Designing an antibody Fv against a bacterial DUF433 domain-containing protein

The starting design is an antibody Fv that sits across loops and neighbouring helices of its target, a bacterial DUF433 domain-containing protein. Every structure and binding outcome here is a computational prediction, and none comes from an assay.

Target sequence: MDYSKIITIEPGKRSGKPTIRGTRMTVTDVLEYLAGGMSEEEILADFPDLTADDIKACLAFAADRERKLATIPEHETAI

Starting design: VH: QITLKESGPTLVKPTQTLTLTCTFSGFSLDKVGVDASWIRQPPGKALEWLALIDHDDEKSNNPSLKSRLTVTKDTSKNQVVLTMTNMDPVDTATYYCARVSIFGAFAYWGQGTLVTVSS VL: DIQMTQSPSSLSTSVGDRVTITCRASQGNSNNAAWYQQKPGKAPKLLIYEASKLQSGVASRFSGSGSGTDFTFTISSLQPEDVATYFCQQYYGDPFTFGQGTKLEIK

Backbone model:
């Protein structure tokens, strides 16, 4: 999924953490709700202005960040 | 239905520390993190934002007051607590707690509690 | 800090009239503005969020518009129960700030 239309980083909002566009909900907030045992449906019921695509975008952002972390530190030191 | 109620002293002497408690009903802090805020209003004056505590316990304080303010959660009591040090008569105001929407607006407010600071 | 300059400071008009209140932000806020109604001795009530979205349970005569720096709040047909003070708020950045209020009265 292309999360770039949903996940933004804005200076001065949530200390520059990645958030769902137009909200103060961070990617980390959503991941912690899921890890704490909330289903996607429960999150959407508690936050009805969110959509299923917003939650999927948080997951896609996190997956992309994890993939890049596994490779970027080695690249920085290999020069 | 989510409701909020402020509690604490209504009269405080200058230099004392104010502690106010916001008790949430109809929603559990243990189940889902709650973004909460404290706002005050001096009699006949505009609203002033004081502090906010996010789901992950990230805190933001109004910079004009930040050295005096502490906000904490007590999830076992379903409460958010404001502590404000070195009270002065100019701090006389109605103090509100509010739940912050995911956008940043204040959709749910407590009734407010008037705190008078005088000798 | 983003300053919210609200006008007018007071307004007196008749039942059934259209009411318009404005807020200007010192910096661009996107659509991150809200409008509140406050009656004497009561907590503020959220009417409008995201500049133009009507809060659940709020009468449709209330509306909002604008983005960036200029925001407008409108009551399409003033009712007696709308006598109150109205505040705008920005939540684009910390610290969150409010306009100074508009006291609305009926002639």

Numbering is sequential along each chain. Binder residues are marked VH or VL, and all others belong to the target.

VH Asp54, VH Asp56 and VH Glu58 face a basic patch formed by Arg14, Lys17 and Arg24. VH Ile102 nestles against Thr23, Phe47 and Leu50, while VH Val32 and VH His55 lean on Tyr33. Each design modifies the incumbent, the best so far, and is compared with it.

Could VH Glu58Asp give the binder a tighter hold on the target?

Prediction: No, the hold stays similar. The shorter acid keeps the hydrogen bond to Ser15 and salt bridge to Lys17 but loses the bridge to Arg14. New packing by VH Lys31 and VH Val32 may compensate. The incumbent stays.

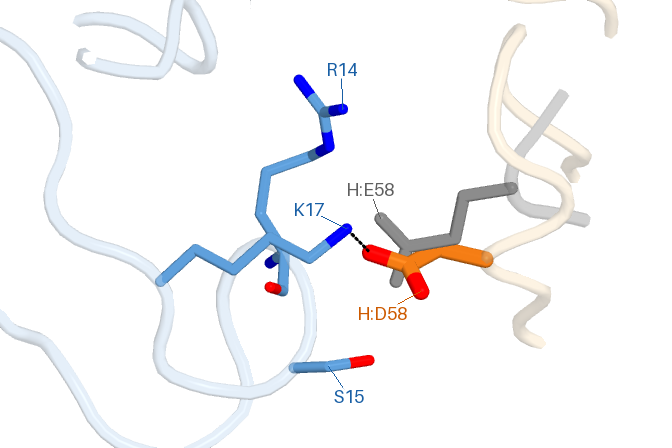
VH Glu58Asp beside target Arg14, Ser15 and Lys17, with the old side chain gray, the new one orange and target residues blue. In every panel, a dashed line is a polar contact in that particular model; some don't hold up in repeat predictions, and the text doesn't count them.

If VH Ile102Glu, VH Phe103Met and VL Tyr92Phe were made, would you call the result a stronger or weaker binder?

Prediction: Weaker, so none is kept. In the incumbent, VH Ile102 occupies a largely nonpolar site, VH Phe103 rests on Thr23 and Asp49, and VL Tyr92 makes no lasting contact. Burying a charge could be costly, but the design cannot be placed reliably and no substitution is isolated.

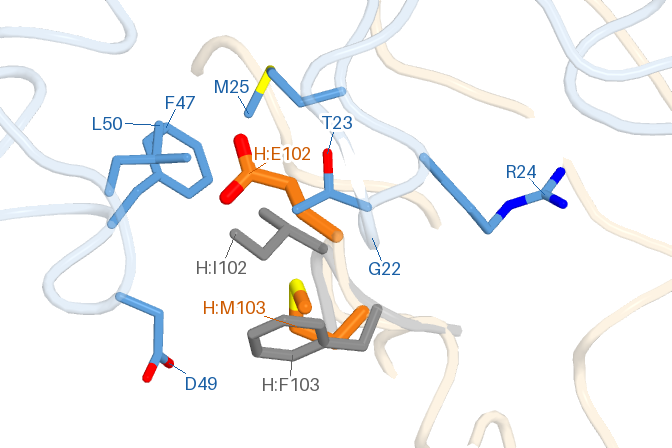
VH Ile102Glu and VH Phe103Met overlaid on the incumbent's pose, near target Thr23, Phe47, Asp49 and Leu50.

Is the design with VH Val32Trp, VH Ile102Lys and VH Gly104Trp a weaker or stronger partner for the target?

Prediction: Weaker, it appears, and it is set aside. Tryptophans replace a valine fitted against Tyr33, Met38 and Phe47 and a glycine grazing Arg24, while lysine brings charge to the isoleucine's site. Crowding and buried charge are plausible causes, though the new pose is uncertain.

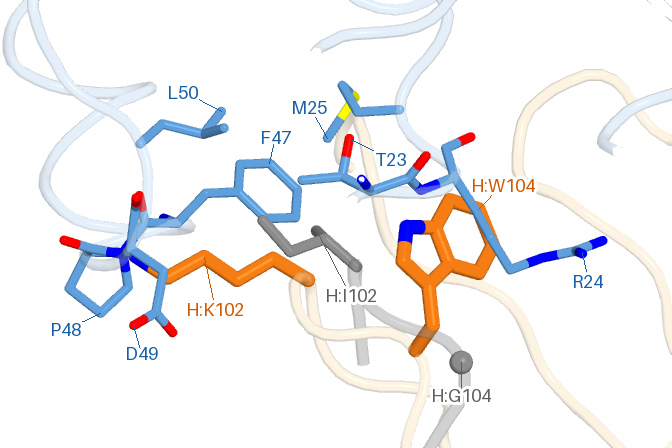
VH Ile102Lys and VH Gly104Trp overlaid on the incumbent's pose, near target Arg24, Phe47 and Leu50.

How does the design with VH Arg99Trp and VH Phe103Arg bind compared with the incumbent?

Prediction: It binds more weakly, and the incumbent stands. VH Arg99 only brushes Phe47, whereas VH Phe103 lays its ring against Thr23 and Asp49. An arginine might seem to suit Asp49, but no dependable pose emerges to support that pairing. Either substitution could be responsible.

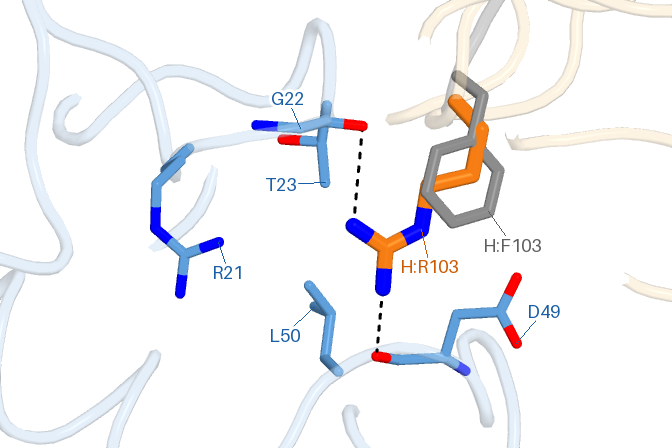
VH Phe103Arg with target Thr23, Asp49 and Leu50.

Might the design with VH Asp56Asn, VH Ile102Tyr and VL Phe96Ala be expected to bind more poorly?

Prediction: Yes, poorer binding is expected, and it is dropped. It removes the charge that pairs with Arg14 and Lys17, enlarges the side chain against Phe47, and deletes a ring touching Arg24. Its placement is unresolved, and these effects cannot be separated.

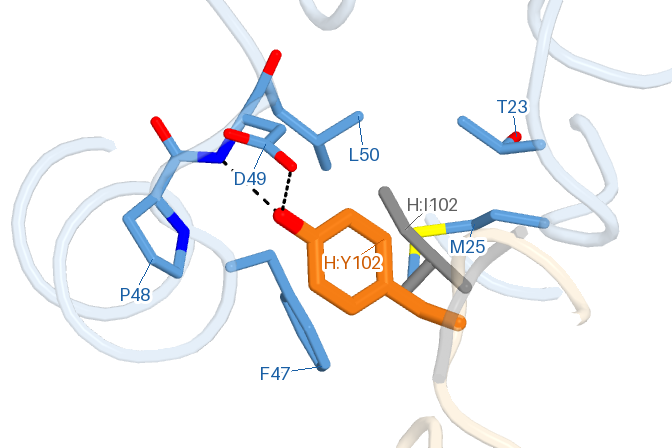
VH Ile102Tyr with target Thr23, Phe47 and Leu50.

Could VH Ile102His alone give the binder a tighter hold?

Prediction: No, a looser hold, so isoleucine stays. Again there is no trustworthy pose, but here a single substitution is responsible. The site lined by Thr23, Phe47 and Leu50 seems to prefer an aliphatic side chain to a polar ring, which fits the earlier designs that altered it.

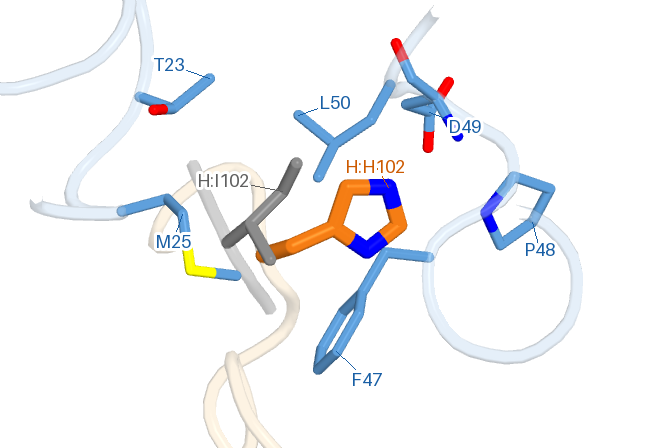
VH Ile102His overlaid on the incumbent's pose, near target Thr23, Phe47 and Leu50.

If VL Tyr92Leu were made, would you call the result a stronger or weaker binder?

Prediction: Neither; comparable to before. The tyrosine has no steady partner, and leucine merely skims Glu10 and Lys13, suggesting a peripheral position. VL Asp94 gains a backbone hydrogen bond with Gly12, while VH Ile102 loses its contact with Thr23. The incumbent is unchanged.

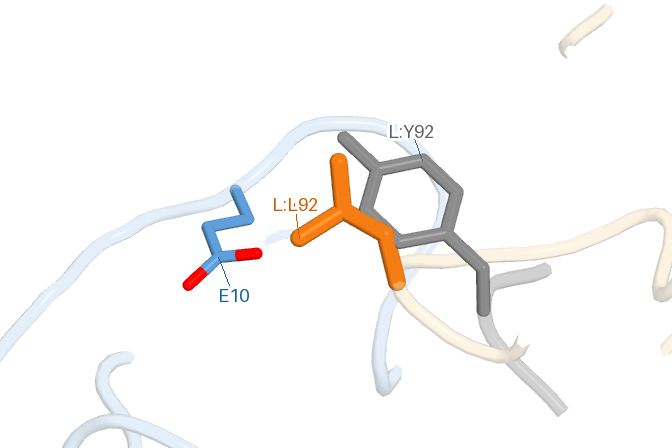
VL Tyr92Leu with target Glu10.

Is the VH Ala107Glu design a weaker or stronger partner for the target?

Prediction: Stronger, it appears, and it becomes the incumbent. Neither alanine nor glutamate at this CDR-H3 position consistently touches the target. A hydrogen bond appears between the VH Val32 backbone and Tyr33, but the contacts do not directly explain the gain.

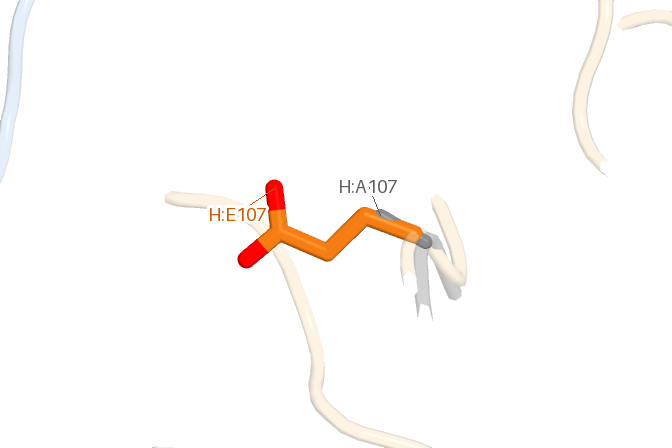
VH Ala107Glu, with no target residue near enough to draw.

How does the design with VH Asp54Tyr, VL Tyr49Phe and VL Phe96Pro bind compared with the incumbent?

Prediction: It binds more tightly, and all three are carried forward. In CDR-H2, VH Tyr54 trades salt bridges with Arg14 and Arg24 for packing against both and a hydrogen bond to Arg24. Aromatic rings often suit arginine's flat guanidinium group. VL Phe49 gives up a hydrogen bond to Asp49, and VL Pro96 loses a faint touch on Arg24, which now bonds to the VL Tyr91 backbone. This design alone cannot apportion the credit.

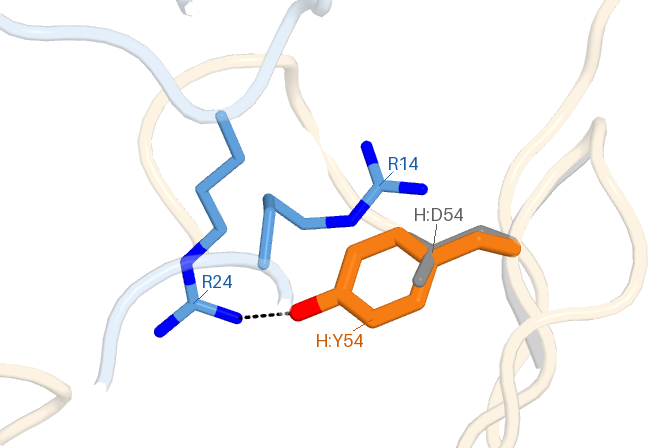
VH Asp54Tyr with target Arg14 and Arg24.

Might the VH Tyr54Asp design be expected to bind more poorly?

Prediction: Yes, far poorer binding is expected, so tyrosine stays. Aspartate regains a salt bridge with Arg14 but lets go of Arg24, which pairs with VH Asp35 instead. VH Glu58 also loses Arg14. This reversal isolates the tyrosine and suggests that spanning both arginines matters more here than matching their charge.

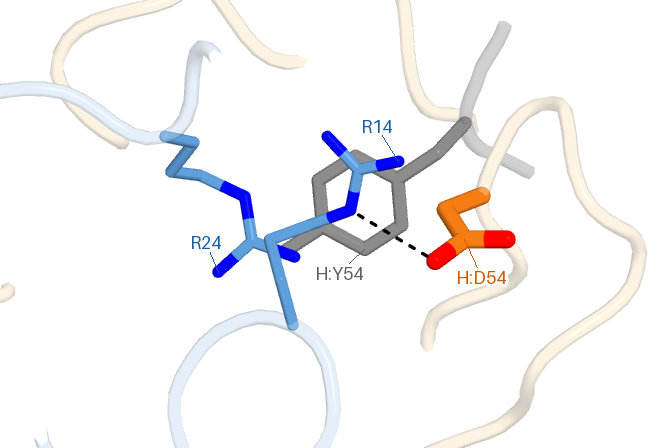
VH Tyr54Asp with target Arg14 and Arg24.

Could VH Glu58Asp give the present incumbent a tighter hold?

Prediction: No, a looser hold, so glutamate stays. Both salt bridges survive, but the packing against Arg14 and hydrogen bond to Ser15 go. The same substitution is roughly neutral in the starting design, where it keeps Ser15, so the value of glutamate's reach seems to depend on its surroundings.

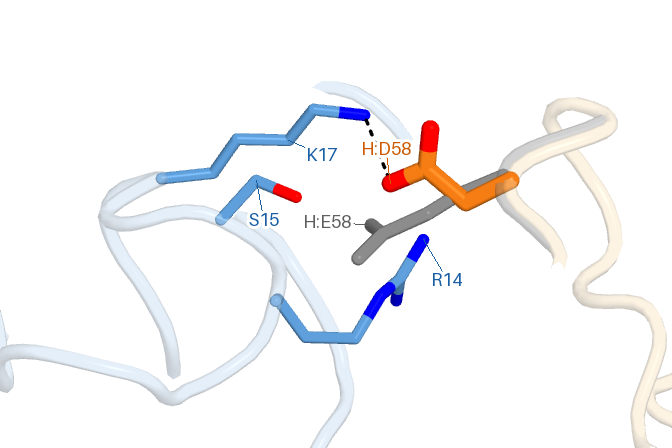
VH Glu58Asp with target Arg14, Ser15 and Lys17.

If VH Asp30Ser and VH Tyr54Asp were made, would you call the result a stronger or weaker binder?

Prediction: Far weaker, and neither is kept. VH position 30 has no regular contact before or after. Aspartate at VH position 54 again holds Arg14 without Arg24, and since that substitution alone causes a large predicted loss, it probably dominates here.

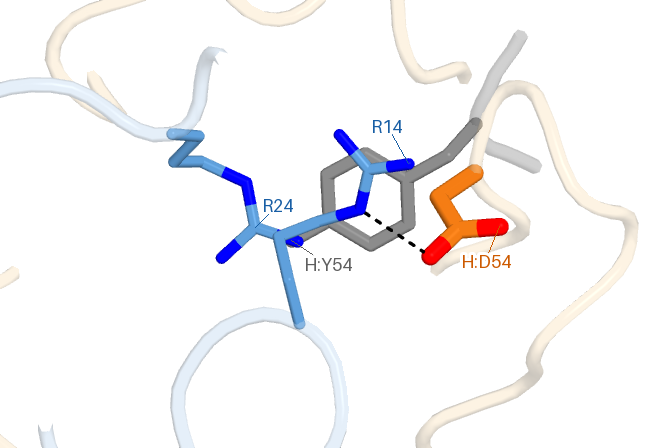
VH Tyr54Asp beside target Arg14 and Arg24.

Is the VH Tyr54Leu design a weaker or stronger partner for the target?

Prediction: Far weaker, it appears, so the incumbent remains. Leucine still lies against Arg14, but the tyrosine's contacts with Arg24 vanish, as does the VL Tyr91 bond to that arginine. Hydrophobicity alone seems insufficient: like aspartate, leucine lacks tyrosine's ring, reach and hydroxyl.

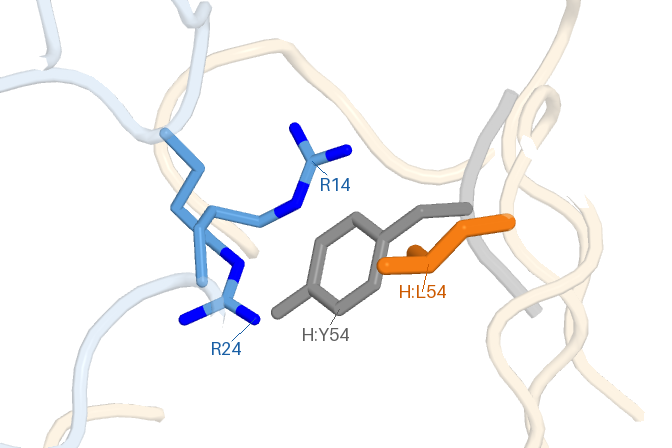
VH Tyr54Leu with target Arg14 and Arg24.

How does the design with VH Lys31Ser and VH Gly33Glu bind compared with the incumbent?

Prediction: It binds more weakly and is discarded. In CDR-H1, serine grazes Met38 just as lysine does, while glutamate loses glycine's slight contact with Tyr33 and Phe47. Such small differences do not explain the result.

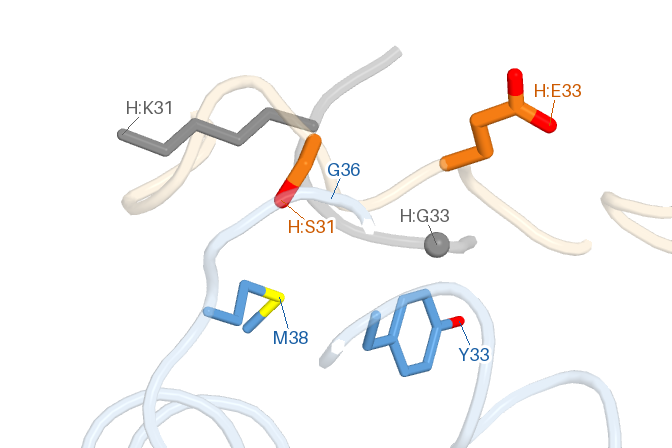
VH Lys31Ser and VH Gly33Glu with target Tyr33, Gly36 and Met38.

Might the design with VH Gly33Ile and VL Phe49Tyr be expected to bind more poorly?

Prediction: No; it should bind better, and it becomes the incumbent. The restored framework tyrosine turns a glancing contact with Asp49 into packing and a hydrogen bond. VH Ile33 finds no steady partner, VH Phe103 gains Gly22, and VH Val32 loses Met38. The hydroxyl is a tempting explanation, but neither substitution is tested alone.

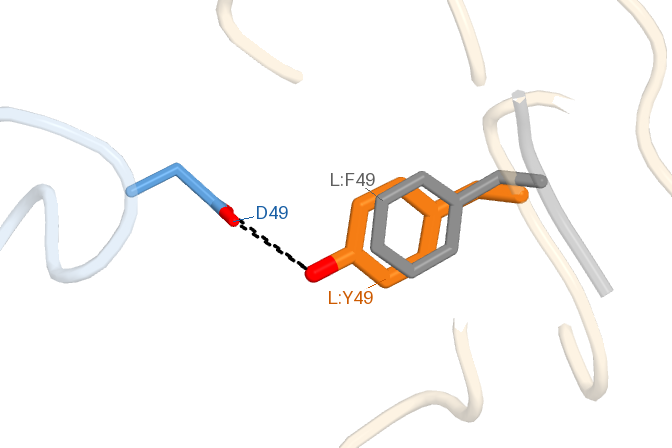
VL Phe49Tyr with target Asp49.

Could VH Ser28Asp with VH Ile102Leu give the binder a tighter hold?

Prediction: No, a far looser hold, and both are rejected. Aspartate loses serine's hydrogen bond to Asp46, perhaps through charge repulsion. Leucine keeps all of isoleucine's partners, yet hydrogen bonds from VH Arg99 to Asp46 and from VH Phe103 to Arg24 disappear. Gains elsewhere, including a salt bridge from VL Lys53 to Asp49, apparently fall short. Either substitution may be at fault.

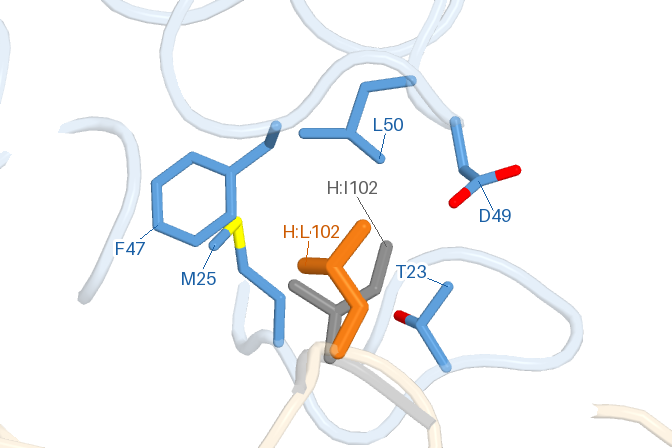
VH Ile102Leu with target Thr23, Met25, Phe47 and Leu50.

The best design overall carries VH Gly33Ile, VH Asp54Tyr, VH Ala107Glu and VL Phe96Pro, with VL Tyr49 restored. Its interface is modelled confidently, and it is predicted to bind far better than the start.

Final design: VH: QITLKESGPTLVKPTQTLTLTCTFSGFSLDKVIVDASWIRQPPGKALEWLALIYHDDEKSNNPSLKSRLTVTKDTSKNQVVLTMTNMDPVDTATYYCARVSIFGAFEYWGQGTLVTVSS VL: DIQMTQSPSSLSTSVGDRVTITCRASQGNSNNAAWYQQKPGKAPKLLIYEASKLQSGVASRFSGSGSGTDFTFTISSLQPEDVATYFCQQYYGDPPTFGQGTKLEIK

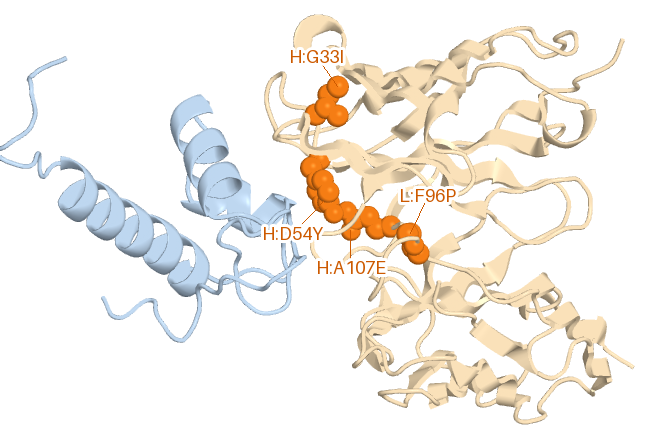
The final complex, with the target pale blue, the binder pale orange and side chains that differ from the start as orange spheres.

What, then, does this target want from a binder? At the basic patch, the predictions favor tyrosine at VH position 54, spanning Arg14 and Arg24, and the longer acid VH Glu58, reaching Arg14, Ser15 and Lys17. VH Asp56 adds salt bridges alongside. At the nonpolar site, they favor keeping VH Ile102 against Met25, Phe47 and Leu50, with the ring of VH Phe103 beside it.

With less certainty, they favor hydroxyls facing the target's acids: VH Ser28 at Asp46 and VL Tyr49 at Asp49. VH Glu107 is also favored, though it makes no steady contact. They argue against aspartate or leucine at VH position 54, shortening VH Glu58, and polar or charged replacements for VH Ile102.